A binder at this site on a CopG-family ribbon-helix-helix protein from Chloroflexota had to solve a mixed chemical problem. A helical face offered hydrophobic side chains bordered by charges of both signs, while a neighbouring loop and strand set an aspartate between arginines. The binder, an antibody Fv, needed to cover the former without mismatching the charges.

Target sequence: MATIRIPGGPRGVLLAKLMTEHNRDSRWRQSGGGIEIEGPRLQLDRWMVEEAYWPGSSPNAVVVDRFMRHFVRADPKTVRLASPERIIVEEEPESEQPLLVRFPATLKARLATVAEALSMSQNELVVRAVEDLVSFAEEITRRPPIGE

Starting Fv: VH: DVQLQESGPSLVKPSQTLSLTCSVTGDSISNQYWSWIRKFPGNRLEYMGYVYDKEDIYYNPSLKSRISITRDTSKNQYYLDLNSVTTEDTATYYCANGFNYYWGQGTLVTVSA VL: DIVLTQSPATLSVTPGNSVSLSCRASQSVLIALHWYQQKSHESPRLLIKFAKRLASGIPSRFSGSGSGTDFTLSINSVETEDFGMYFCQQNLSDLPTFGGGTKLEIK

A model of the two together, with the target as the first chain:
């Protein structure tokens, strides 16, 4: 989950509600005198800030830009866009780890044929098959899954 | 499109527990807020609470000793349990998403001896 | 609790005329005020969110205005399908609350 932190108070609560409405799978909570918004991808638009802090007015662009720069916090590693009009943060998808696997030639050919028939990549088909095997083996050994 | 459907008994006796199910289709219930709201005779609406996960649940203070809202992500359902009901709990019960933008059809629950 | 007072309780209108419905909050809710329509035997339908933003699929004859404590829902040129109940809701506070409703009926 990526996180944006904003100031607390009623206007911060309103900004958080605007953000969670416009960002799927997000939530907000009070934390450490501020507000944290979390989700897989969060977009904070200038208009949301204007609606929460300056409703019914036309604030100076410098004032809104200063708010965006100084009162909005995010982990730099998650920032995909930061401009006066919009901030986007996103958590990277889980990284894939390479593994070299050597197949007998006939099995490789069968894998390719089945993958095409199922409209799947060969990689996806192998990963799915290994996931099933690993899950079964874990159940037999009665060991809890790692990383719960 | 997200659809919500309430199910459960239409008649409950006083002092029993009212138990309702909301079945959600068209979206996963994970990582979203899910609410229960009721409408009394005479058109008064009351927000009952929401569930997000086991650590992020809200209950209306007027109900907090009697209410439980839970979910089952594997069934894509969430639930209302209201204990120790009285005739004053007679209402149409709605499930809704956490921002109350999408509502179920509602189910009338009558509490009567 | 934040009390929302809707007025009038009942509003009779001839189709084609315009109307305004009032919602007043006991304390400021900023713009965290939403409007719903409920016709007989139907679920509430969201019309306006955050005081003035039209919900998806809602005709442009509906509009909302206000902030703080005084809010208005306006219907320009009422159509026969618009008759029913109208509720306001605030969700700025921890406990969301609803107004008592306004019944819009044919004159």
């Amino acid at each position: 989950m990526a996180t944006i932190r904003i100031p607390g108070g009623p206007r911060g609560v309103l900004l958080a509600k605007l953000m969670t409405e416009h960002n799927r799978d997000s939530r907000w909570r009070q934390s450490g005198g501020g507000i944290e918004i979390e989700g897989p991808r969060l977009q904070l638009d200038r208009w949301m800030v204007e609606e929460a802090y300056w409703p019914g007015s036309s604030p100076n662009a410098v004032v809104v830009d200063r708010f965006m720069r100084h009162f909005v916090r995010a982990d730099p590693k998650t920032v995909r866009l930061a401009s006066p009009e919009r901030i986007i943060v996103e958590e990277e998808p889980e990284s894939e780890q390479p593994l070299l696997v050597r197949f007998p030639a006939t099995l490789k050919a069968r894998l390719a044929t089945v993958a095409e028939a199922l409209s799947m990549s060969q990689n996806e088909l192998v990963v799915r098959a290994v996931e099933d095997l690993v899950s079964f083996a874990e159940e037999i050994t009665r060991r809890p899954p790692i990383g719960e | 499109d997200v659809q919500l459907q309430e199910s459960g008994p239409s008649l409950v006796k006083p002092s029993q527990t009212l138990s309702l199910t909301c079945s959600v289709t068209g979206d996963s219930i994970s990582n979203q807020y899910w609410s229960w709201i009721r409408k009394f005779p005479g058109n008064r609406l009351e927000y009952m609470g929401y569930v997000y996960d086991k650590e992020d649940i809200y209950y209306n203070p007027s109900l907090k000793s009697r209410i439980s809202i839970t979910r089952d992500t594997s069934k894509n359902q969430y639930y209302l349990d209201l204990n120790s009901v009285t005739t004053e709990d007679t209402a149409t019960y709605y499930c809704a998403n956490g921002f109350n933008y999408y509502w179920g059809q509602g189910t009338l629950v009558t509490v009567s001896a | 609790d934040i009390v929302l007072t809707q007025s009038p309780a009942t509003l009779s209108v001839t189709p084609g005329n315009s109307v305004s419905l009032s919602c007043r909050a006991s304390q400021s809710v900023l713009i965290a005020l939403h409007w719903y329509q409920q016709k007989s035997h139907e679920s509430p339908r969201l019309l306006i969110k955050f005081a003035k933003r039209l919900a998806s699929g809602i005709p442009s004859r509906f509009s909302g205005s206000g902030s703080g404590t005084d809010f208005t829902l306006s219907i320009n040129s009422v159509e026969t399908e618009d008759f029913g109940m109208y509720f306001c809701q605030q969700n700025l506070s921890d406990l969301p609350t609803f107004g008592g409703g306004t019944k819009l009926e044919i004159k």

The structures and binding effects described here were all model predictions, and experiments might show something different. Numbering is sequential along each chain, with H: and L: marking the binder's heavy and light chains; unprefixed residues belong to the target.

At the start, the light chain covered the helical face around Leu14, Lys17 and Leu18, and CDR-H3 lay against Thr20 and Glu21. CDR-H1 and CDR-H2 met the stretch from Arg24 to Trp28. Each variant was built on and compared with the incumbent, the best design so far.

## Variant 1

H:N31L, H:Y52S, L:K49R and L:L92M together greatly weakened predicted binding. H:Asn31 had rested against Asp25, H:Tyr52 against Arg27, and L:Leu92 against Val13 and Leu14, while framework residue L:Lys49 had paired with Glu21. The variant had no reliable placement on the target, and the damage could not be traced to any one change.

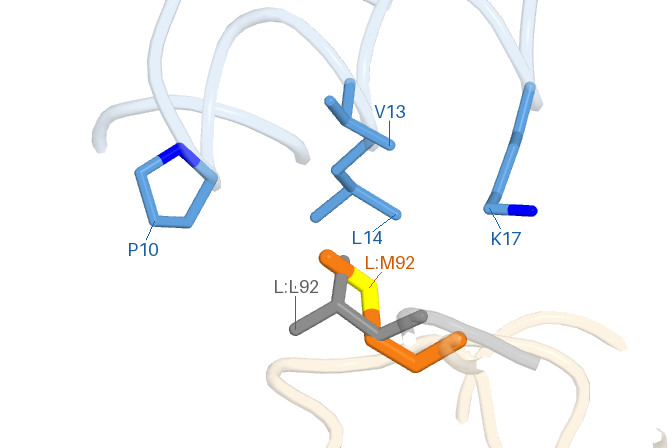
L:L92M near Pro10, Val13, Leu14 and Lys17, with the old side chain gray, the new one orange and target residues blue. The close-ups each come from a single predicted structure, whose polar contacts are dashed; the text counts only contacts that most of the models share.

## Variant 2

If L:P96K were made in the starting design, binding would be expected to suffer severely. This CDR-L3 proline had no persistent target contact, yet lysine left the binding mode uncertain. The contacts did not explain this, though altered loop shape or an uncompensated charge might have.

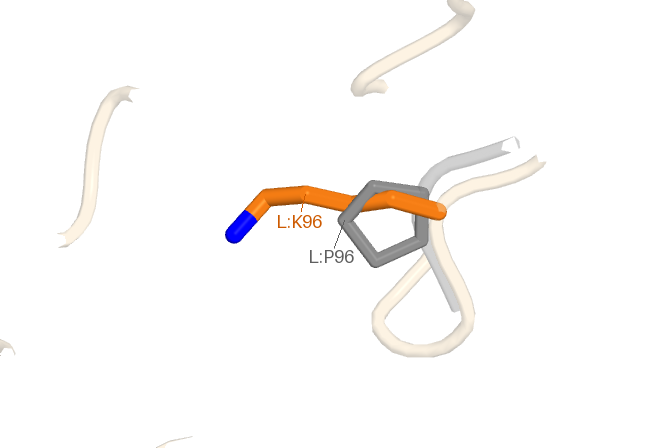
L:P96K, with no target residue close enough to be drawn.

## Variant 3

Carrying H:N31H, H:D53Q, L:I31M and L:F50M, the modelled complex appeared far less stable than the incumbent. Glutamine removed the charge that had paired H:Asp53 with Arg27, and histidine altered the neighbour of Asp25. Flexible methionines replaced L:Ile31, on Leu14 and Glu51, and L:Phe50, whose ring had spanned Leu14, Lys17, Leu18 and Glu21. No dependable structure emerged to separate these effects.

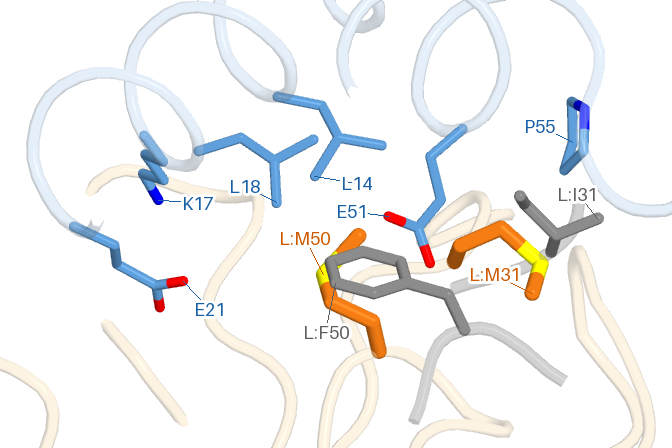
L:F50M and L:I31M beside Leu14, Lys17, Leu18, Glu21, Glu51 and Pro55.

## Variant 4

H:Q32W appeared highly detrimental to predicted binding. The CDR-H1 glutamine had only grazed Arg24 and Asp25, and with tryptophan the Fv could not be placed with confidence. A rigid, largely nonpolar ring probably suited this charged loop poorly.

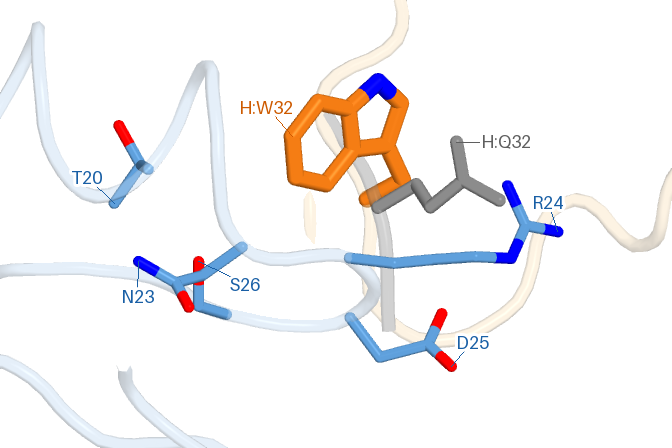
H:Q32W near Thr20, Asn23, Arg24, Asp25 and Ser26.

## Variant 5

In computed binding, the variant with H:D27Y, H:N31D, H:Y33L and L:A32F was badly impaired. It gave up the acid paired with Arg24, put an acid beside Asp25, and enlarged a residue that had just reached Leu14. It also removed H:Tyr33, which had lain against Arg27 and hydrogen-bonded to the Trp28 backbone. Any of these could have left the complex ill-defined.

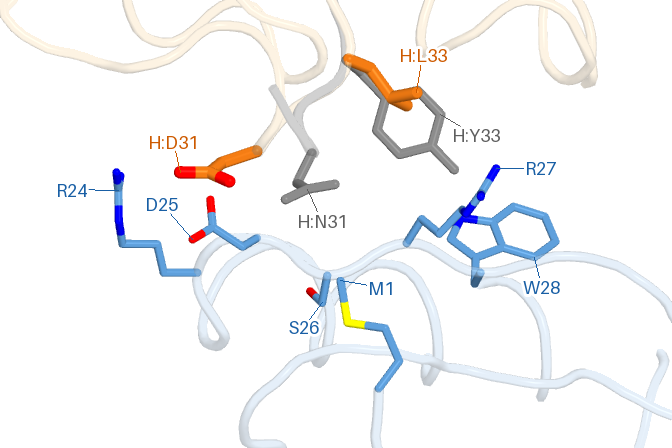
H:Y33L and H:N31D laid onto the incumbent's pose, near Arg24, Asp25, Ser26, Arg27 and Trp28.

## Variant 6

L:K49H with L:N91W sharply reduced predicted affinity. Histidine, being mostly neutral, was unlikely to preserve the salt bridge to Glu21. Tryptophan added bulk in CDR-L3, where L:Asn91 had made a backbone hydrogen bond with Lys17. Both were plausible costs, but the new geometry was too uncertain to read.

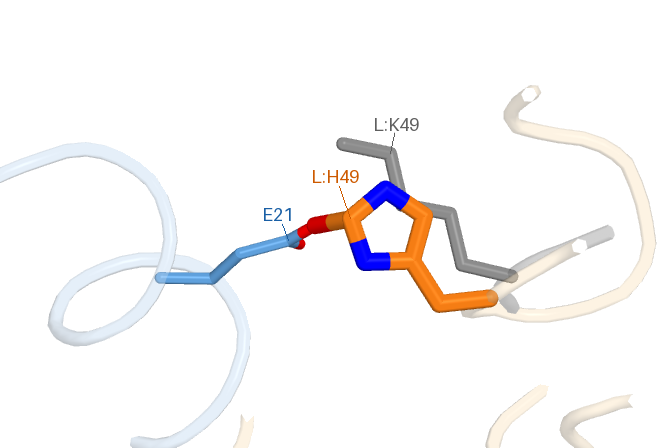
L:K49H beside Glu21.

## Variant 7

Were H:Y52E introduced, the model suggested, binding would be heavily compromised. An acid near Arg27 might have looked attractive, but it yielded no settled complex. H:Asp53 and H:Asp56 already paired with that arginine, so a ring to lie against was probably worth more than further negative charge in CDR-H2.

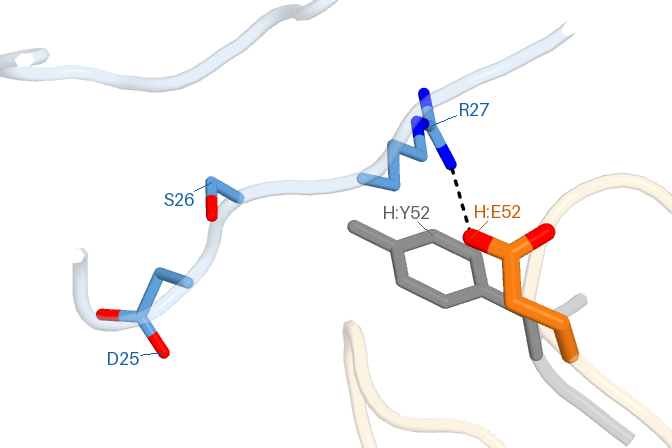
H:Y52E near Asp25, Ser26 and Arg27.

## Variant 8

With H:Q32H, H:Y33W, L:N91Y and L:L92V, the predicted complex looked much less stable than the incumbent. New or larger rings went in near Asp25, Arg27 and Lys17, while the side chain covering Val13 and Leu14 was shortened. Crowding or lost packing may have contributed, but there were no trustworthy new contacts to check.

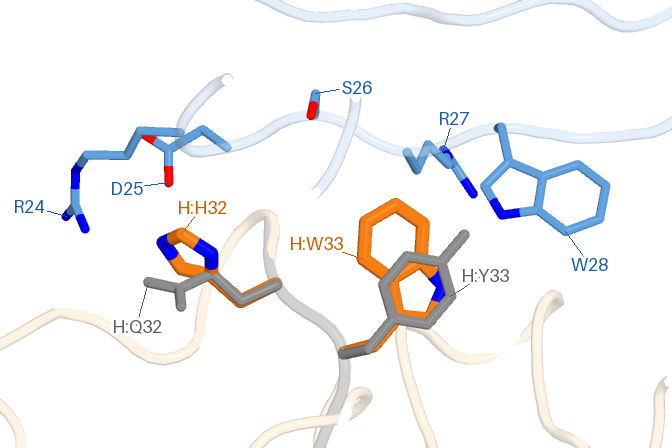
H:Y33W and H:Q32H laid onto the incumbent's pose, beside the stretch from Arg24 to Trp28.

## Variant 9

L:I31D appeared very damaging to modelled binding. The CDR-L1 isoleucine had packed against Leu14 and Glu51, and no clear binding mode survived its replacement. Aspartate probably paid both for placing charge against a leucine and for approaching another carboxylate.

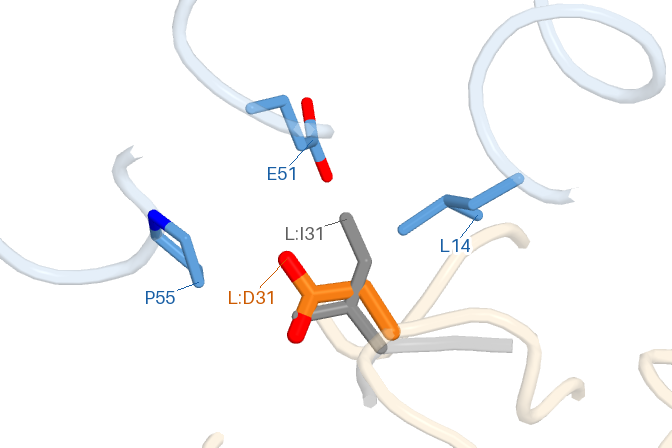
L:I31D near Leu14, Glu51 and Pro55.

## Variant 10

As for binding, the H:S30D and H:D56A variant was predicted to be far poorer. The first change put an acid where serine had brushed Asp25, and the second removed a salt-bridge partner of Arg27. Both looked electrostatically unfavourable, though the Fv's position was unresolved. The starting design remained the incumbent.

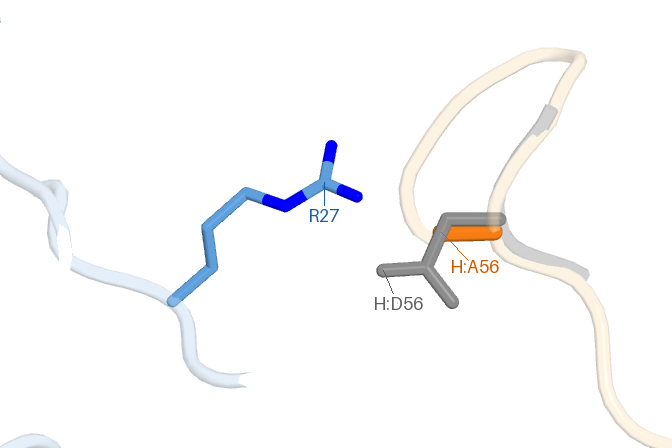
H:D56A beside Arg27.

## Variant 11

H:Q32R with L:F50W strengthened predicted binding, and both were carried forward. H:Arg32 formed a salt bridge with Asp25, despite lying close to the like-charged Arg24. In CDR-L2, L:Trp50 kept the phenylalanine's packing across the helix and added a hydrogen bond to Glu21, which an indole NH can donate and a phenyl ring cannot.

Elsewhere, L:Ile31 gained contact with Pro55, and L:Lys49 lost its packing against Glu21 but kept the salt bridge. Each change offered a donor to a target acid, and neither was tested alone.

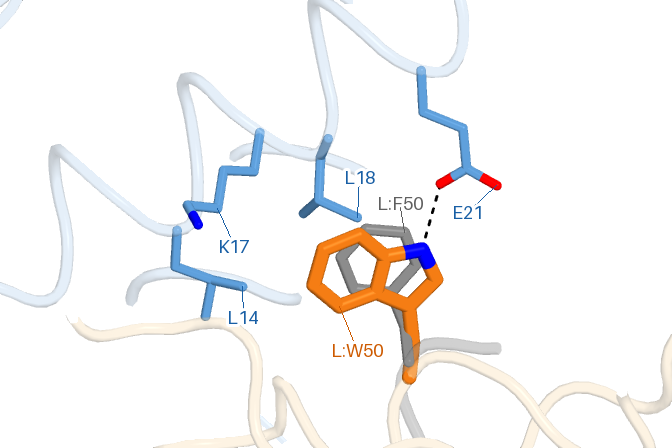
L:F50W against Leu14, Lys17, Leu18 and Glu21.

## Variant 12

If H:Y52W, H:N100L, H:Y101F and L:N91D were added, binding would be expected to improve, so this variant became the incumbent. H:Trp52 covered Ser26 as well as Arg27. L:Asp91 kept the backbone hydrogen bond with Lys17 and turned a further hydrogen bond to it into a salt bridge. In CDR-H3, H:Phe101 stayed against Glu21 without the tyrosine's hydrogen bond, H:Leu100 made no lasting contact, and the unchanged H:Phe99 now reached Lys17.

The H:Asp53 bridge to Arg27 and the L:Leu92 contact with Val13 were lost. Broader aromatic packing and charge pairing at Lys17 plausibly outweighed the losses, but the gain belonged to the set.

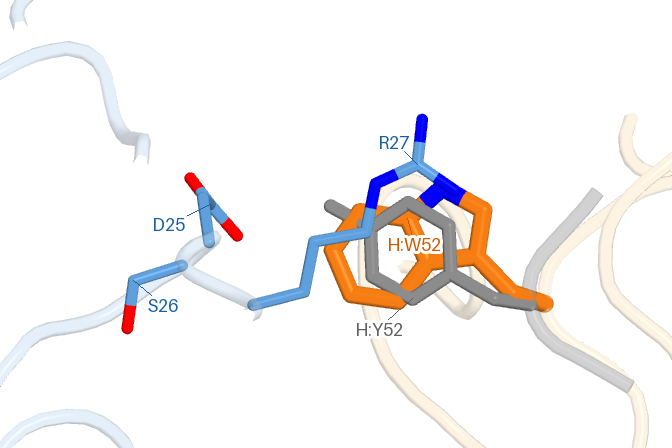
H:Y52W near Asp25, Ser26 and Arg27.

## Variant 13

Carrying H:D53H and H:F101P, the computed complex appeared far less stable than the incumbent and had no well-defined arrangement. H:Asp53 by then only skimmed Arg27, whereas H:Phe101 lay against Glu21. Proline removed that ring and may have distorted CDR-H3, although histidine could not be cleared of blame.

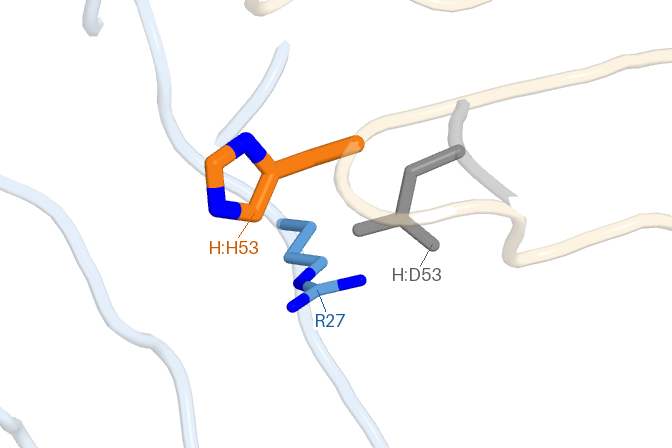
H:D53H laid onto the incumbent's pose, beside Arg27.

## Variant 14

L:P96K, made on this incumbent, appeared beneficial to predicted binding and was kept. Where proline had made no steady contact, lysine came close to the like-charged Lys17, which hardly explained a gain. However, L:Asp91 also gained packing against Lys17.

The same change had been very harmful in variant 2. Perhaps the acid since introduced at L:Asp91 balanced the added charge, though other residues differed too. Evidently its value depended on the surrounding sequence.

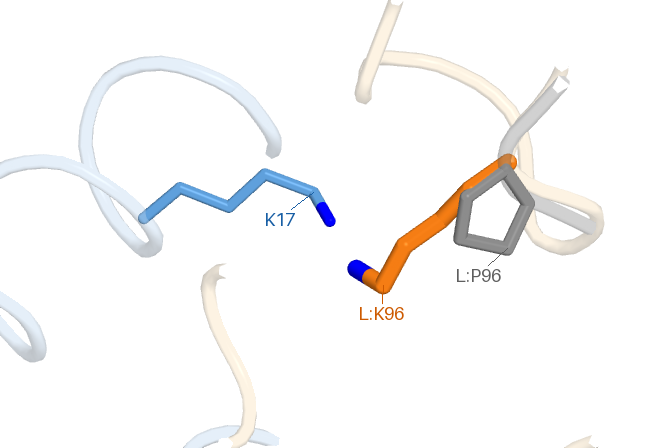
L:P96K near Lys17.

## Variant 15

In modelled binding, the H:W52Y and H:F101H variant was impaired. Tyrosine kept Arg27 but lost Ser26, while histidine retained packing with Glu21 and added a hydrogen bond. H:Tyr33 regained its bond to the Trp28 backbone, H:Asp53 paired with Arg27 again, and L:Leu92 reached Pro10. Against this, H:Phe99 left Lys17 and L:Arg53 lost a salt bridge to Glu51. The new polar contacts apparently did not repay the losses.

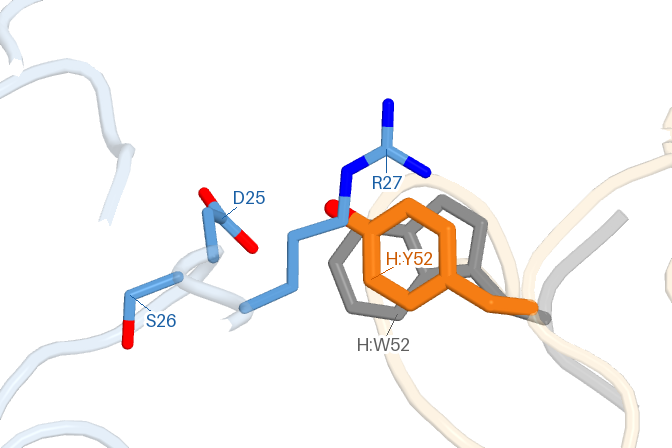
H:W52Y near Asp25, Ser26 and Arg27.

## Variant 16

H:W52Q alone weakened predicted binding. Glutamine hydrogen-bonded to Arg27 and the H:Asp53 salt bridge returned, but the packing over Ser26 and Arg27 disappeared. This isolated the tryptophan's advantage over a polar side chain and, like variant 7, suggested that a broad aromatic face mattered here.

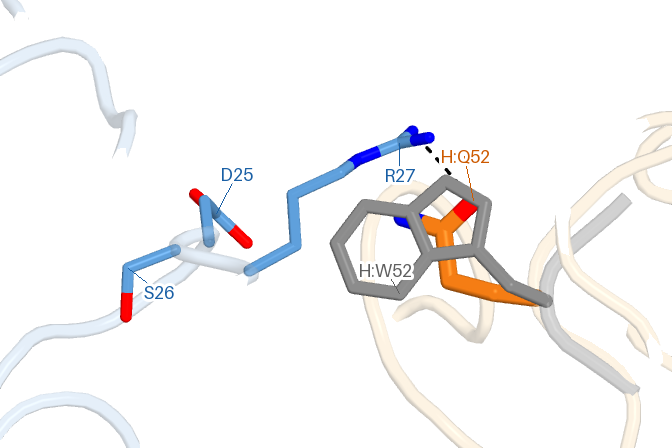
H:W52Q beside Asp25, Ser26 and Arg27.

## Variant 17

Were H:S30A, H:Y33F, H:D56I and H:F101I made, predicted binding would be severely compromised. H:Ala30 still grazed Asp25, and H:Phe33 still lay against Arg27. H:Ile56, however, traded the Arg27 salt bridge for simple packing, and H:Ile101 lost hold of Glu21. H:Phe99 and L:Asp91 also stopped packing against Lys17. The isoleucines seemed the likelier culprits, though neither was isolated, and the incumbent stood.

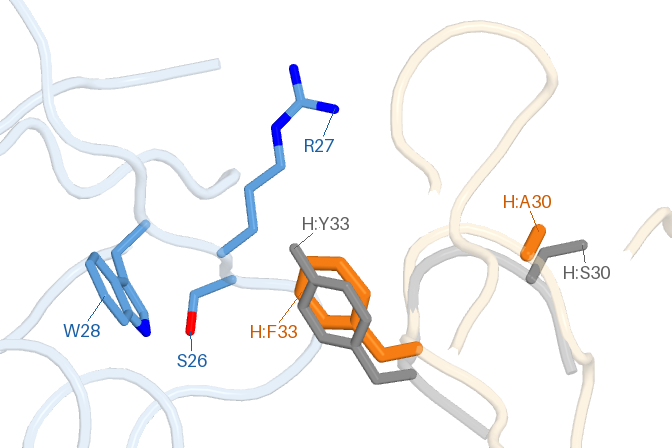
H:Y33F and H:S30A near Ser26, Arg27 and Trp28.

## What the target asked of a binder

The best design was variant 14, predicted to bind far better than the start. It carried H:Q32R, H:Y52W, H:N100L, H:Y101F, L:F50W, L:N91D and L:P96K.

Final Fv: VH: DVQLQESGPSLVKPSQTLSLTCSVTGDSISNRYWSWIRKFPGNRLEYMGYVWDKEDIYYNPSLKSRISITRDTSKNQYYLDLNSVTTEDTATYYCANGFLFYWGQGTLVTVSA VL: DIVLTQSPATLSVTPGNSVSLSCRASQSVLIALHWYQQKSHESPRLLIKWAKRLASGIPSRFSGSGSGTDFTLSINSVETEDFGMYFCQQDLSDLKTFGGGTKLEIK

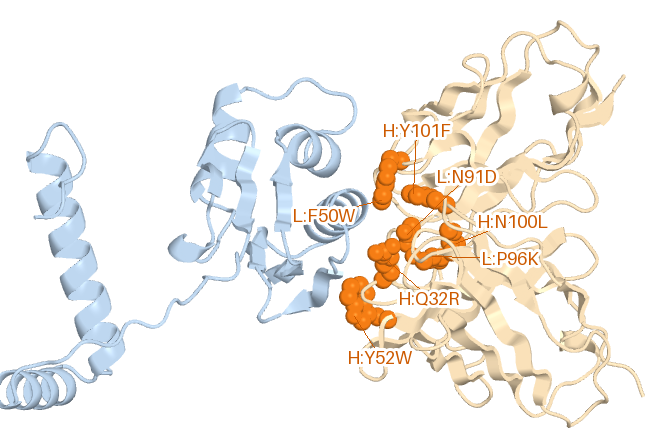
The whole final complex, with the target pale blue, the binder pale orange and side chains that differ from the start as orange spheres.

On the helical face, the predictions favoured hydrophobic cover: L:Leu30 and L:Ile31 over Leu14, L:Trp50 across the helix with a hydrogen bond to Glu21, and the rings of H:Phe99 and H:Phe101 alongside. Around Arg27 they favoured the aromatic faces of H:Tyr33 and H:Trp52, with an acid at H:Asp56.

The preferred design also matched the bordering charges, pairing H:Asp27 with Arg24, H:Arg32 with Asp25, L:Asp91 with Lys17, L:Lys49 with Glu21, and L:Lys52 and L:Arg53 with Glu51. These pairings were not tested singly, and L:Lys96 helped only in the later background containing L:Asp91.

The predictions disfavoured aspartate in place of L:Ile31, tryptophan at H:32, and glutamate or glutamine instead of a ring at H:52. Less directly, combined changes argued against removing the acid at H:56 or the ring at H:101. An added hydrogen bond or salt bridge was not enough when it cost the packing over Ser26 and Arg27.